The binder covered a largely helical, hydrophobic surface on a bacterial heme-binding protein. Phenylalanines, methionines and leucines made up much of this patch, with a glutamate and a glutamine at one edge. All structures and binding outcomes described here were computed rather than measured.

Target sequence: MVTLEIAKKIATACEEKARELGIPMGIAVVDASGRLILSLRMDGASWITPEVARAKACAAAAFGMPTSQMREMAQAFPDFFAGLTVLTGGHFAAAGGGLPLRAGERIIGGLGVAGGPPELDEACAQAGVRLLEE

Starting minibinder, 84 residues: DALIYHLKQFIKELKKAIIDSKKEKKEKKEKFTPKDKKKLKLRKKFIKVLKNWLSRLSGGDYNMFDDFDDLDDDLDDDDLDFDN

Computed backbone of the complex, before any changes:
């Protein structure tokens, strides 16, 4: 289970990477059920970025994959993905920047980053996940 | 519960799309193109992903519409495995 203590460390690593890129970001960590553990907005990031980050985190936890890998599915089945966003109460986004958090093969949560291009959002999320990899 | 229904219905749609695509190729005596194989792999991965999510959402209690059906038998042939 992802504790708040661990979530703070993950978010700090993401924030440090975002500072290196010069892009203010929103960051969110959720548990395996998609319930929010931590949400933050870096100074200068738009108001929506923590909400987008949470939606990415939830999607990554739900599918057990990077949200960047969902793009082809979302383009092929846009009505289904729109339905997911509605039925989760806005907590599903299939744009890059979300990564599952794992203990071994088990999904223990999700991490999401938003505020820049999807590739850079994902780079920030990867910095956070590396913290769990030792 | 509306999310679980939505997921189950989409799994049925994906399985149907796989079956229909195999039937069409067999009737036309055509092989799957690389693009067709990519779509098939994507749909199979999607079904696996959605079934896993359903299992975690239910905690074991939303399986009332997962029944035995012949659709699963239609998914396990040589045309469904692109990884050598």
């Amino acid at each position: 289970m992802v504790t708040l203590e661990i979530a703070k460390k993950i978010a700090t690593a993401c924030e440090e990477k975002a500072r290196e890129l010069g892009i203010p970001m929103g960051i969110a960590v959720v548990d395996a059920s998609g319930r929010l553990i931590l949400s933050l907005r870096m100074d200068g990031a738009s108001w929506i970025t923590p909400e987008v980050a949470r939606a990415k985190a939830c999607a990554a936890a739900a599918f057990g994959m990077p949200t960047s890998q969902m793009r082809e599915m979302a383009q092929a089945f846009p009505d289904f993905f729109a339905g997911l966003t509605v039925l989760t109460g806005g907590h599903f986004a299939a744009a890059g920047g979300g990564l599952p958090l794992r203990a071994g093969e088990r999904i223990i949560g999700g991490l999401g980053v938003a505020g820049g291009p999807p590739e850079l959002d994902e780079a920030c999320a990867q910095a956070g996940v590396r913290l769990l990899e030792e | 519960d509306a999310l679980i229904y939505h997921l189950k219905q989409f799994i049925k749609e994906l399985k149907k799309a796989i079956i229909d695509s195999k039937k069409e190729k067999k009737e036309k005596k055509e092989k799957f193109t690389p693009k067709d194989k990519k779509k098939l792999k994507l749909r199979k991965k999607f079904i696996k992903v959605l079934k896993n999510w359903l299992s975690r959402l239910s905690g074991g209690d939303y399986n009332m519409f997962d029944d035995f059906d012949d659709l699963d038998d239609d998914l396990d042939d040589d045309d469904l495995d692109f990884d050598n």

The binder met the target with two helices. On the first, His6 hydrogen-bonded to the backbone of target Phe80, while Leu7, Phe10 and Leu14 lay against target Phe77 or Phe80. On the second, Leu42, Phe46, Val49, Leu50 and Trp53 formed a hydrophobic stripe, flanked by polar contacts from Lys38, Lys45 and Arg56. Each mutant was built from and compared with the reference, the best design so far, which began as the starting sequence. Replacements always refer to the binder.

## Mutant 1

If F10L and F46Y were made, binding would probably be compromised. Binder Phe10 had rested on target Phe77 and Phe80, and Phe46 had sat among target Phe63, Met73, Phe77, Phe80 and Phe81. The mutant removed one ring and added a hydroxyl to the other, but could not be placed reliably, leaving the cause unclear.

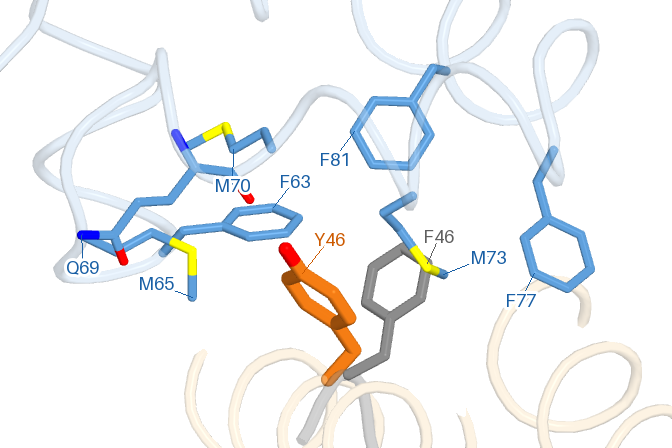
F46Y near target Phe63, Met73, Phe77 and Phe81, with the old side chain gray, the new one orange and target residues blue. The close-ups each come from a single predicted structure, whose polar contacts are dashed; the text goes by what most predictions agree on, which may be fewer bonds.

## Mutant 2

L42A, F46L and W53M: a worse binder, by prediction. Binder Leu42 had touched target Glu72 and Met73, and Trp53 had covered target Ala62, Phe63, Leu84 and Phe92. No dependable pose emerged. Shrinking so much of the stripe at once may have left too little hydrophobic surface.

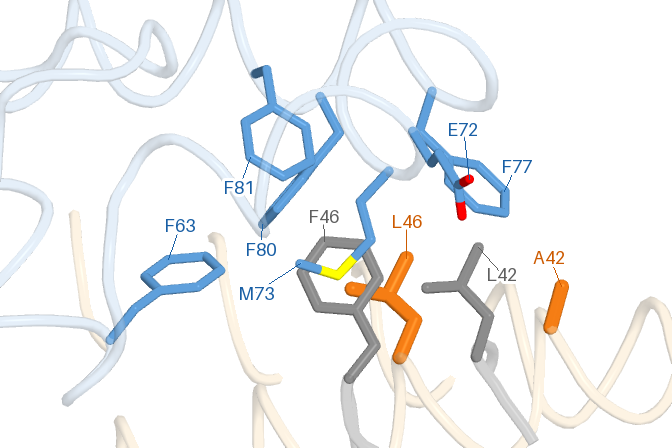
F46L and L42A near target Phe63, Glu72, Met73 and Phe77.

## Mutant 3

All told, the H6E and F10M variant was predicted to bind far more weakly. Its placement was uncertain. Binder His6 had combined its hydrogen bond with packing against target Phe80, Gly83 and Leu87, surroundings that may suit a charged glutamate poorly, although the loss of the ring at position 10 could also have mattered.

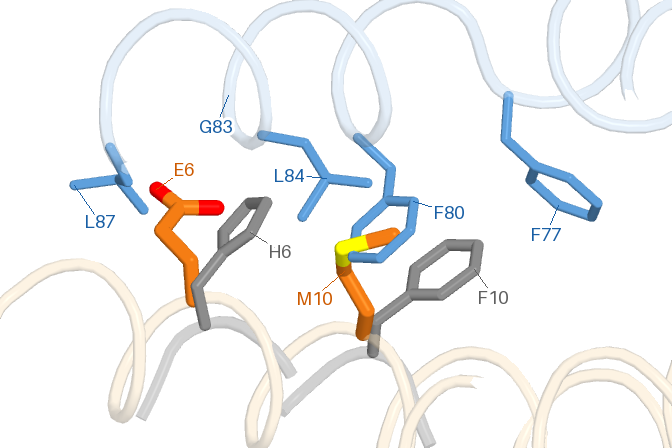
H6E and F10M, laid onto the earlier design's pose, near target Phe77, Phe80 and Leu87.

## Mutant 4

If F10Y and L14I were made, binding would probably be about the same. Binder Tyr10 left target Phe77 and lay against Phe80, Leu84 and Leu87, while Ile14 switched from target Phe77 to Phe80. Binder His6 and Leu7 lost their packing on that ring, so contacts seemed to be traded rather than added. The reference stayed.

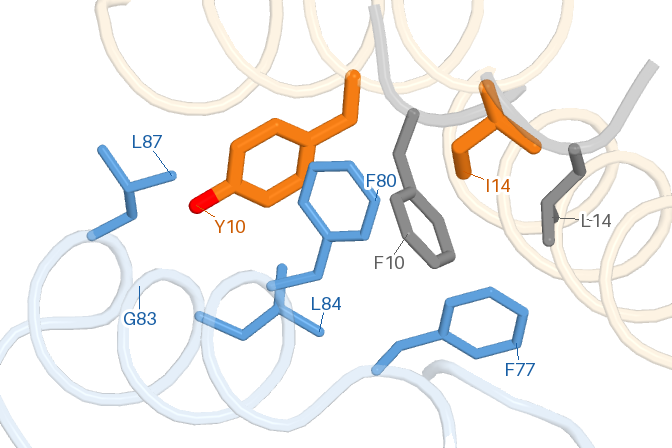
F10Y and L14I near target Phe77, Phe80, Leu84 and Leu87.

## Mutant 5

L7Y and R43K: a weaker predicted binder. Binder Leu7 had leaned on target Phe80, whereas Arg43 had only grazed target Phe77. The bulkier tyrosine may have crowded the first helix, but without a trustworthy pose this remained a guess.

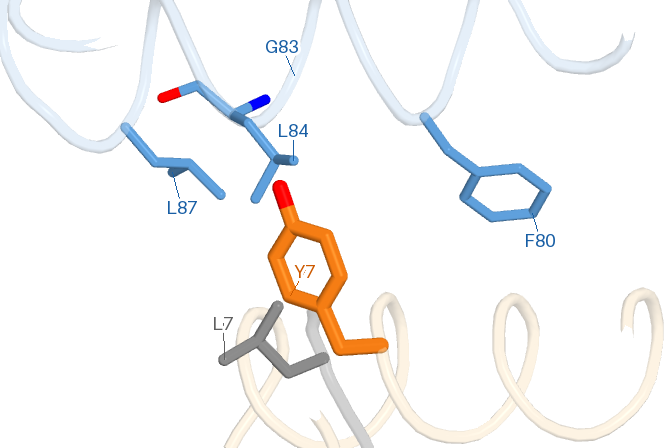
L7Y near target Phe80, Leu84 and Leu87.

## Mutant 6

Overall, the F10W, K38E and F46Y variant was expected to bind much more weakly. Binder Lys38 had formed a salt bridge with target Glu72, and a glutamate there would face a like charge. Both aromatic positions also grew. No convincing complex was found, so repulsion and crowding could not be told apart.

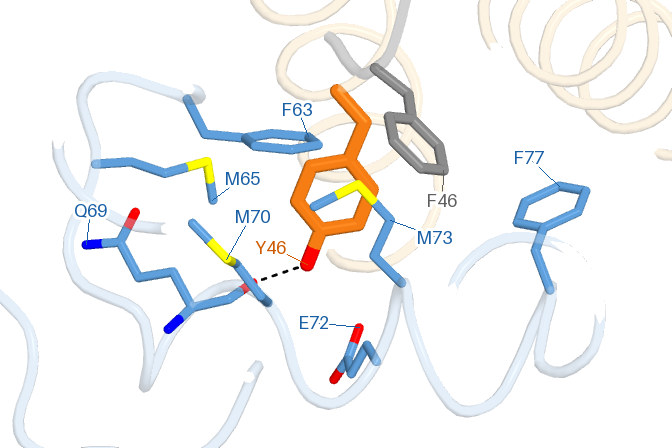
F46Y near target Phe63, Met65, Met73 and Phe77.

## Mutant 7

With F46Y and L50N, binding would probably be little changed. Binder Tyr46 kept target Phe63, Met73 and Phe81, but exchanged Phe77 and Phe80 for Met65. The small, polar Asn50 scarcely reached target Phe63 and Phe80, which leucine had covered. A new contact between binder Glu13 and target Phe77 may have partly compensated. The reference was retained.

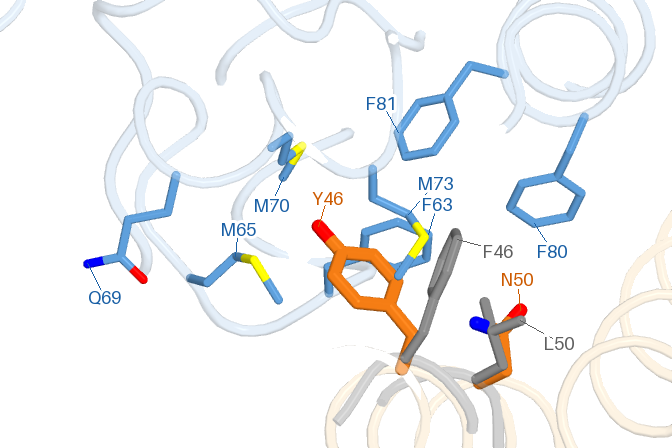
F46Y and L50N near target Phe63, Met65, Met73 and Phe80.

## Mutant 8

Y5D and F10G: a far better binder, as modelled. Binder position 5 had no lasting target contact before or after. Gly10 gave up the phenylalanine's packing on target Phe77 and Phe80, only brushing the latter, and binder Leu7 also lost its packing on Phe80.

These contacts did not explain the gain. Removing a ring may have let the helices settle better around the target's own rings, but neither replacement was tested alone. Both were carried into the new reference.

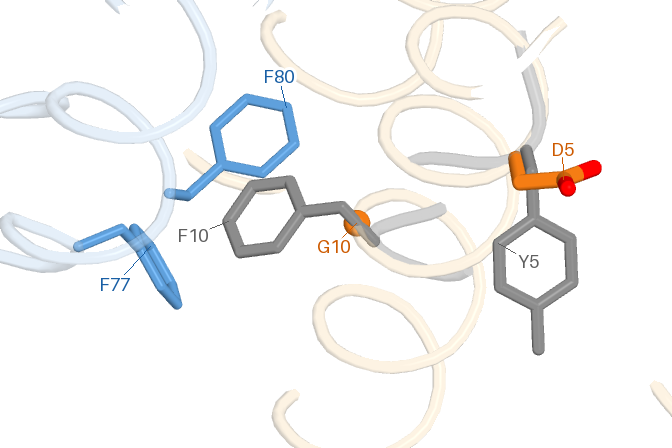
F10G and Y5D, with target Phe77 and Phe80.

## Mutant 9

All told, the L3W and W53V variant was predicted to bind far more weakly. Binder Leu3 had rested on target Leu87 and Thr88, and Trp3 extended to Phe63, Leu84 and Phe92 as well. Val53 kept only target Phe63. A tryptophan reaching in from the first helix apparently could not stand in for the one on the second.

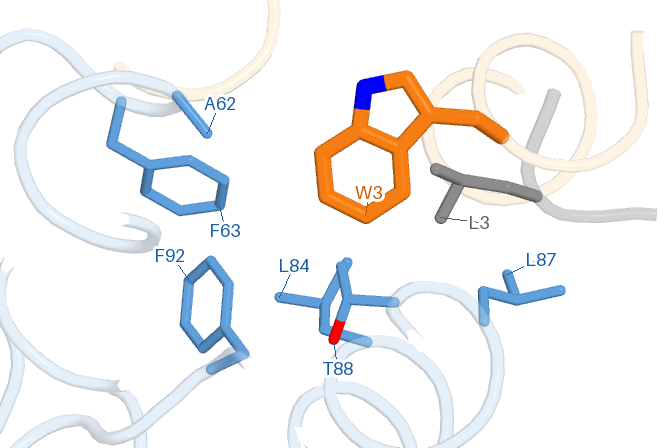
L3W near target Phe63, Leu84, Leu87, Thr88 and Phe92.

## Mutant 10

If H6L and W53I were made, binding would probably suffer. Binder Leu6 preserved the histidine's packing, but its side chain could not hydrogen-bond to the backbone of target Phe80. Ile53 reached only target Phe63, and binder Arg56 lost its bond to the backbone of target Ala61. Both polar anchoring and hydrophobic coverage seemed to have thinned.

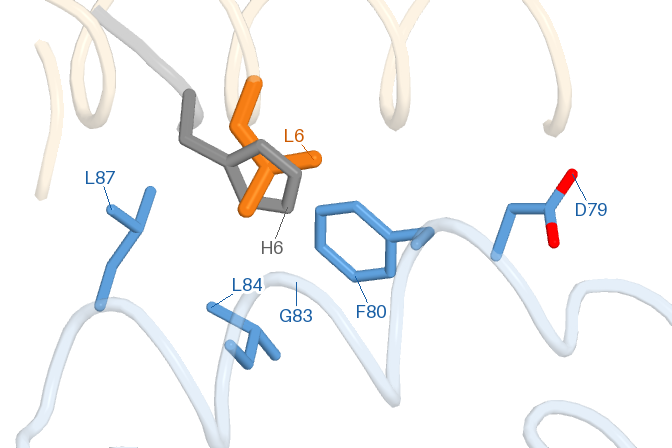
H6L near target Phe80, Gly83, Leu84 and Leu87.

## Mutant 11

H6M, G10V and F46V: a much worse binder, by prediction. Binder Met6 lacked the backbone hydrogen bond, and Val46 held only target Met73 and Phe77, probably being too short to reach Phe63, Phe80 and Phe81. Binder Val10 restored packing on target Phe80 without rescuing the mutant.

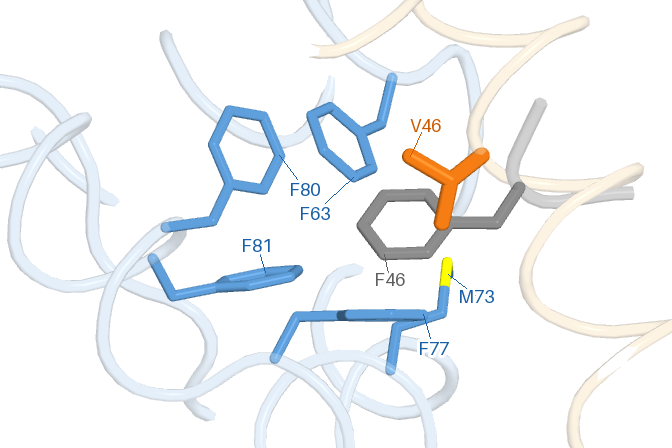
F46V near target Phe63, Met73, Phe77, Phe80 and Phe81.

## Mutant 12

On balance, the K45L and F46W variant was expected to bind more weakly. Binder position 45 made only glancing contact in either form. Trp46 lay against target Glu72, Met73 and Phe77, abandoning Phe63, Phe80 and Phe81, which suggested that its double ring did not fit the hollow among them.

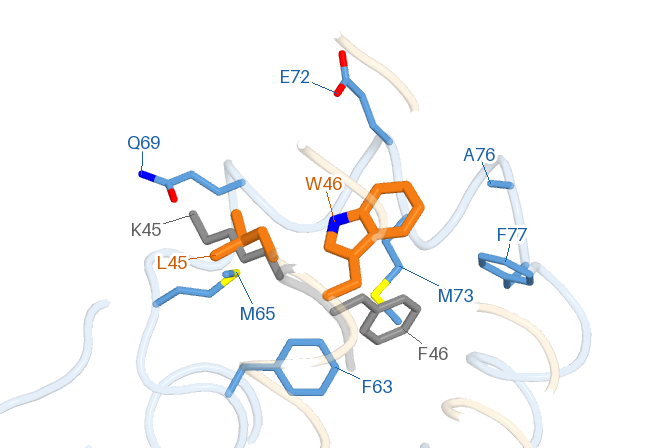
F46W and K45L near target Met65, Glu72, Met73 and Phe77.

## Mutant 13

If T33S, F46L and D83N were made, binding would probably improve. Binder positions 33 and 83 lay in loops with no persistent target contact. Leu46 retained all the phenylalanine's partners, while binder Lys39 and Arg43 gained packing on target Phe77.

Leucine may have filled the hollow while letting the helix sit closer, though the loop replacements could have contributed. F46L had also appeared in mutant 2, where Leu42 and Trp53 were replaced too, so context evidently mattered. All three replacements entered the reference.

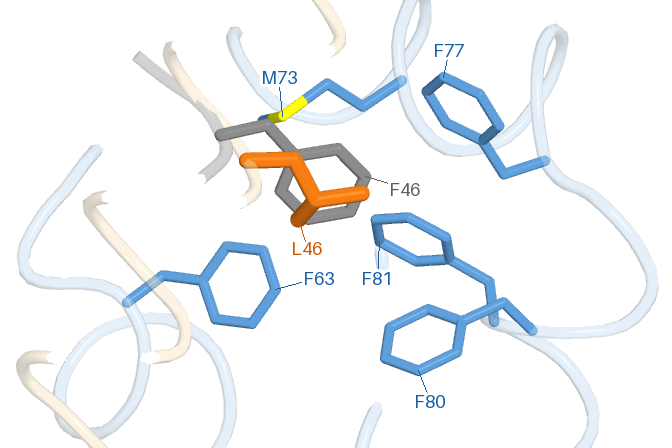
F46L among target Phe63, Met73, Phe77, Phe80 and Phe81.

## Mutant 14

L3I, V49Y and W53F: a far weaker predicted binder. Binder Ile3 lost target Thr88, while Tyr49 added target Met65 to the valine's contact with Phe63. Phe53 touched only target Ala62, releasing Phe63, Leu84 and Phe92. An aromatic ring alone seemed insufficient to reproduce tryptophan's reach.

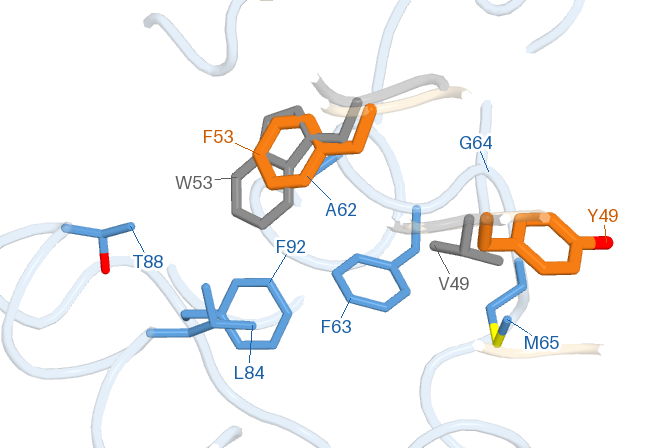
W53F and V49Y near target Ala62, Phe63, Met65 and Phe92.

## Mutant 15

All told, the L3F, H6N and L7I variant was computed to bind much more weakly. Binder Phe3 kept the leucine's partners, and position 7 remained marginal. Asn6, although capable of hydrogen bonding, lost the bond to target Phe80 and packed only against Leu87, suggesting that histidine's shape mattered along with its polarity.

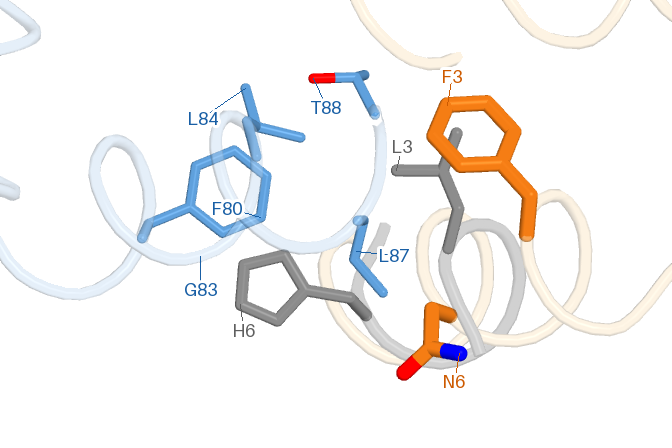
H6N and L3F near target Phe80, Gly83, Leu87 and Thr88.

## Mutant 16

With L3I and L7F, binding would probably be severely compromised. Binder Ile3 again lost target Thr88. Phe7 pressed against target Phe63, Phe80 and Leu84, where leucine had hardly touched. Meanwhile, binder Lys39 and Arg43 left target Phe77, and Leu46 left target Phe63. The added ring may have displaced the second helix.

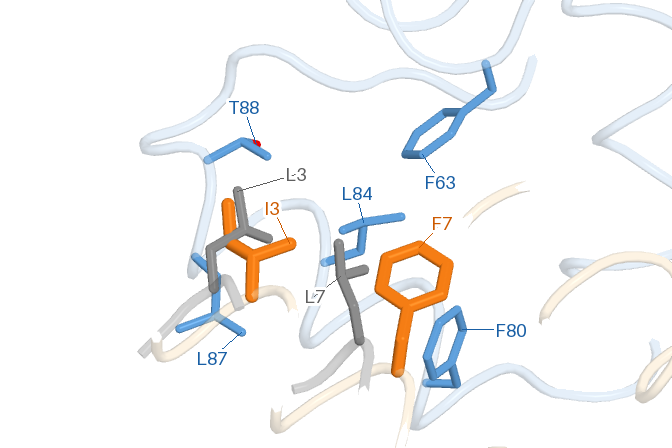
L3I and L7F near target Phe63, Phe80, Leu84 and Thr88.

## Mutant 17

G10V and L50R: a far worse binder, as modelled. No reliable pose was obtained. Binder Leu50 had lain against target Phe63 and Phe80, where a long, charged arginine would be costly to bury. Valine also returned bulk to the space that Gly10 had left beside target Phe80.

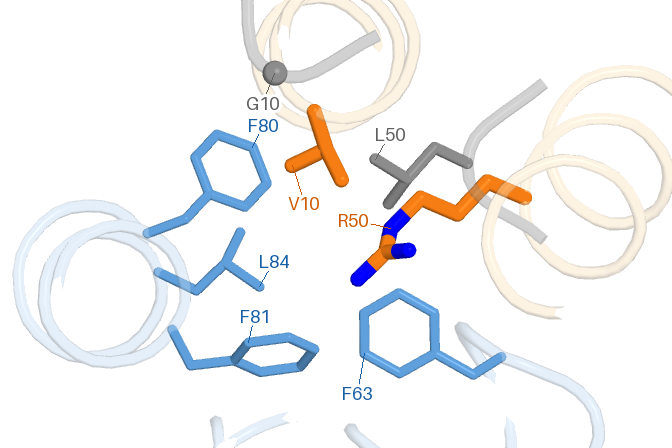
L50R and G10V near target Phe63, Phe80, Phe81 and Leu84.

## Mutant 18

Overall, the K39A, L42T and L50M variant was predicted to bind more weakly. Binder Ala39 no longer reached target Phe77, and Arg43 lost that contact too. Thr42 shifted from target Glu72 to Met73, while Met50 kept the leucine's partners. Uncovering Phe77 was a plausible cost, since the hydrocarbon stems of lysine and arginine can shield a ring.

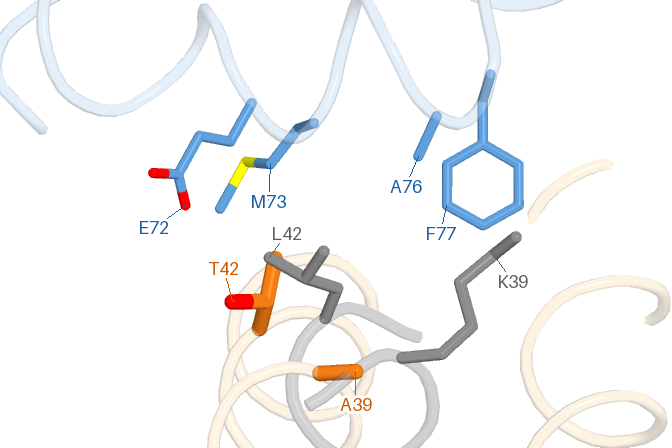
L42T and K39A near target Glu72, Met73 and Phe77.

## Mutant 19

If A2L and L46F were made, binding would probably weaken. Binder Leu2 packed against target Leu87, which alanine had only skimmed. The restored Phe46 missed target Phe77 and Phe80, and binder Lys39 and Arg43 lost Phe77. This supported a preference for leucine at position 46, although A2L prevented a clean comparison.

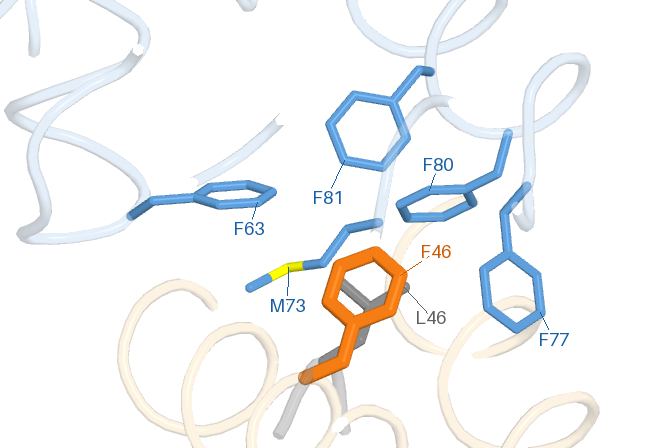
L46F near target Phe63, Met73, Phe77, Phe80 and Phe81.

## What the predictions favored

The best design was mutant 13, carrying Y5D, F10G, T33S, F46L and D83N. It had a confidently modelled interface and was predicted to bind far better than the starting design.

Final sequence: DALIDHLKQGIKELKKAIIDSKKEKKEKKEKFSPKDKKKLKLRKKLIKVLKNWLSRLSGGDYNMFDDFDDLDDDLDDDDLDFNN

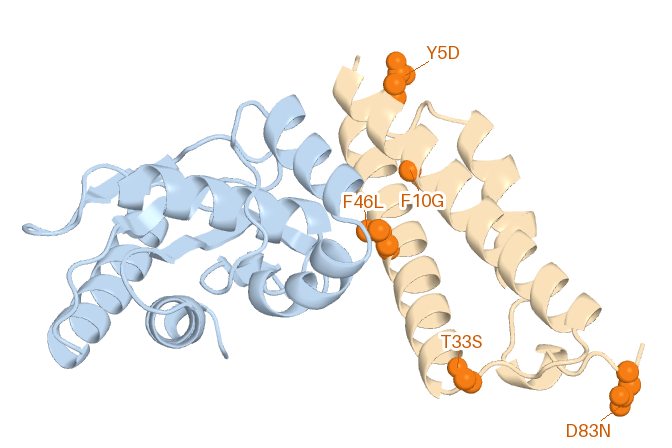
The whole final complex, with the target pale blue, the binder pale orange and side chains that differ from the start as orange spheres.

Because replacements always came in groups, preferences at individual positions remained inferences. The predictions favored a hydrophobic second helix, with leucine at binder position 46 among target Phe63, Met73, Phe77, Phe80 and Phe81, supported by Val49 and Leu50. Tryptophan at position 53 spanned target Ala62, Phe63, Leu84 and Phe92, and every mutant with something smaller there fared worse. On the first helix, they favored Leu3 against target Leu87 and Thr88, His6 for both packing and its backbone hydrogen bond, and glycine at position 10.

Around this core, the favored design kept binder Lys38 paired with target Glu72, the long side chains of Lys39 and Arg43 against target Phe77, and Arg56 bonded to the backbone of target Ala61 and Ala62. The predictions argued against negative charge at binder positions 6 and 38, arginine at 50, aromatic rings at 7, and either valine or tryptophan at 46. On this ring-rich surface, they favored side chains that fitted between the target's phenylalanines over those that simply added bulk.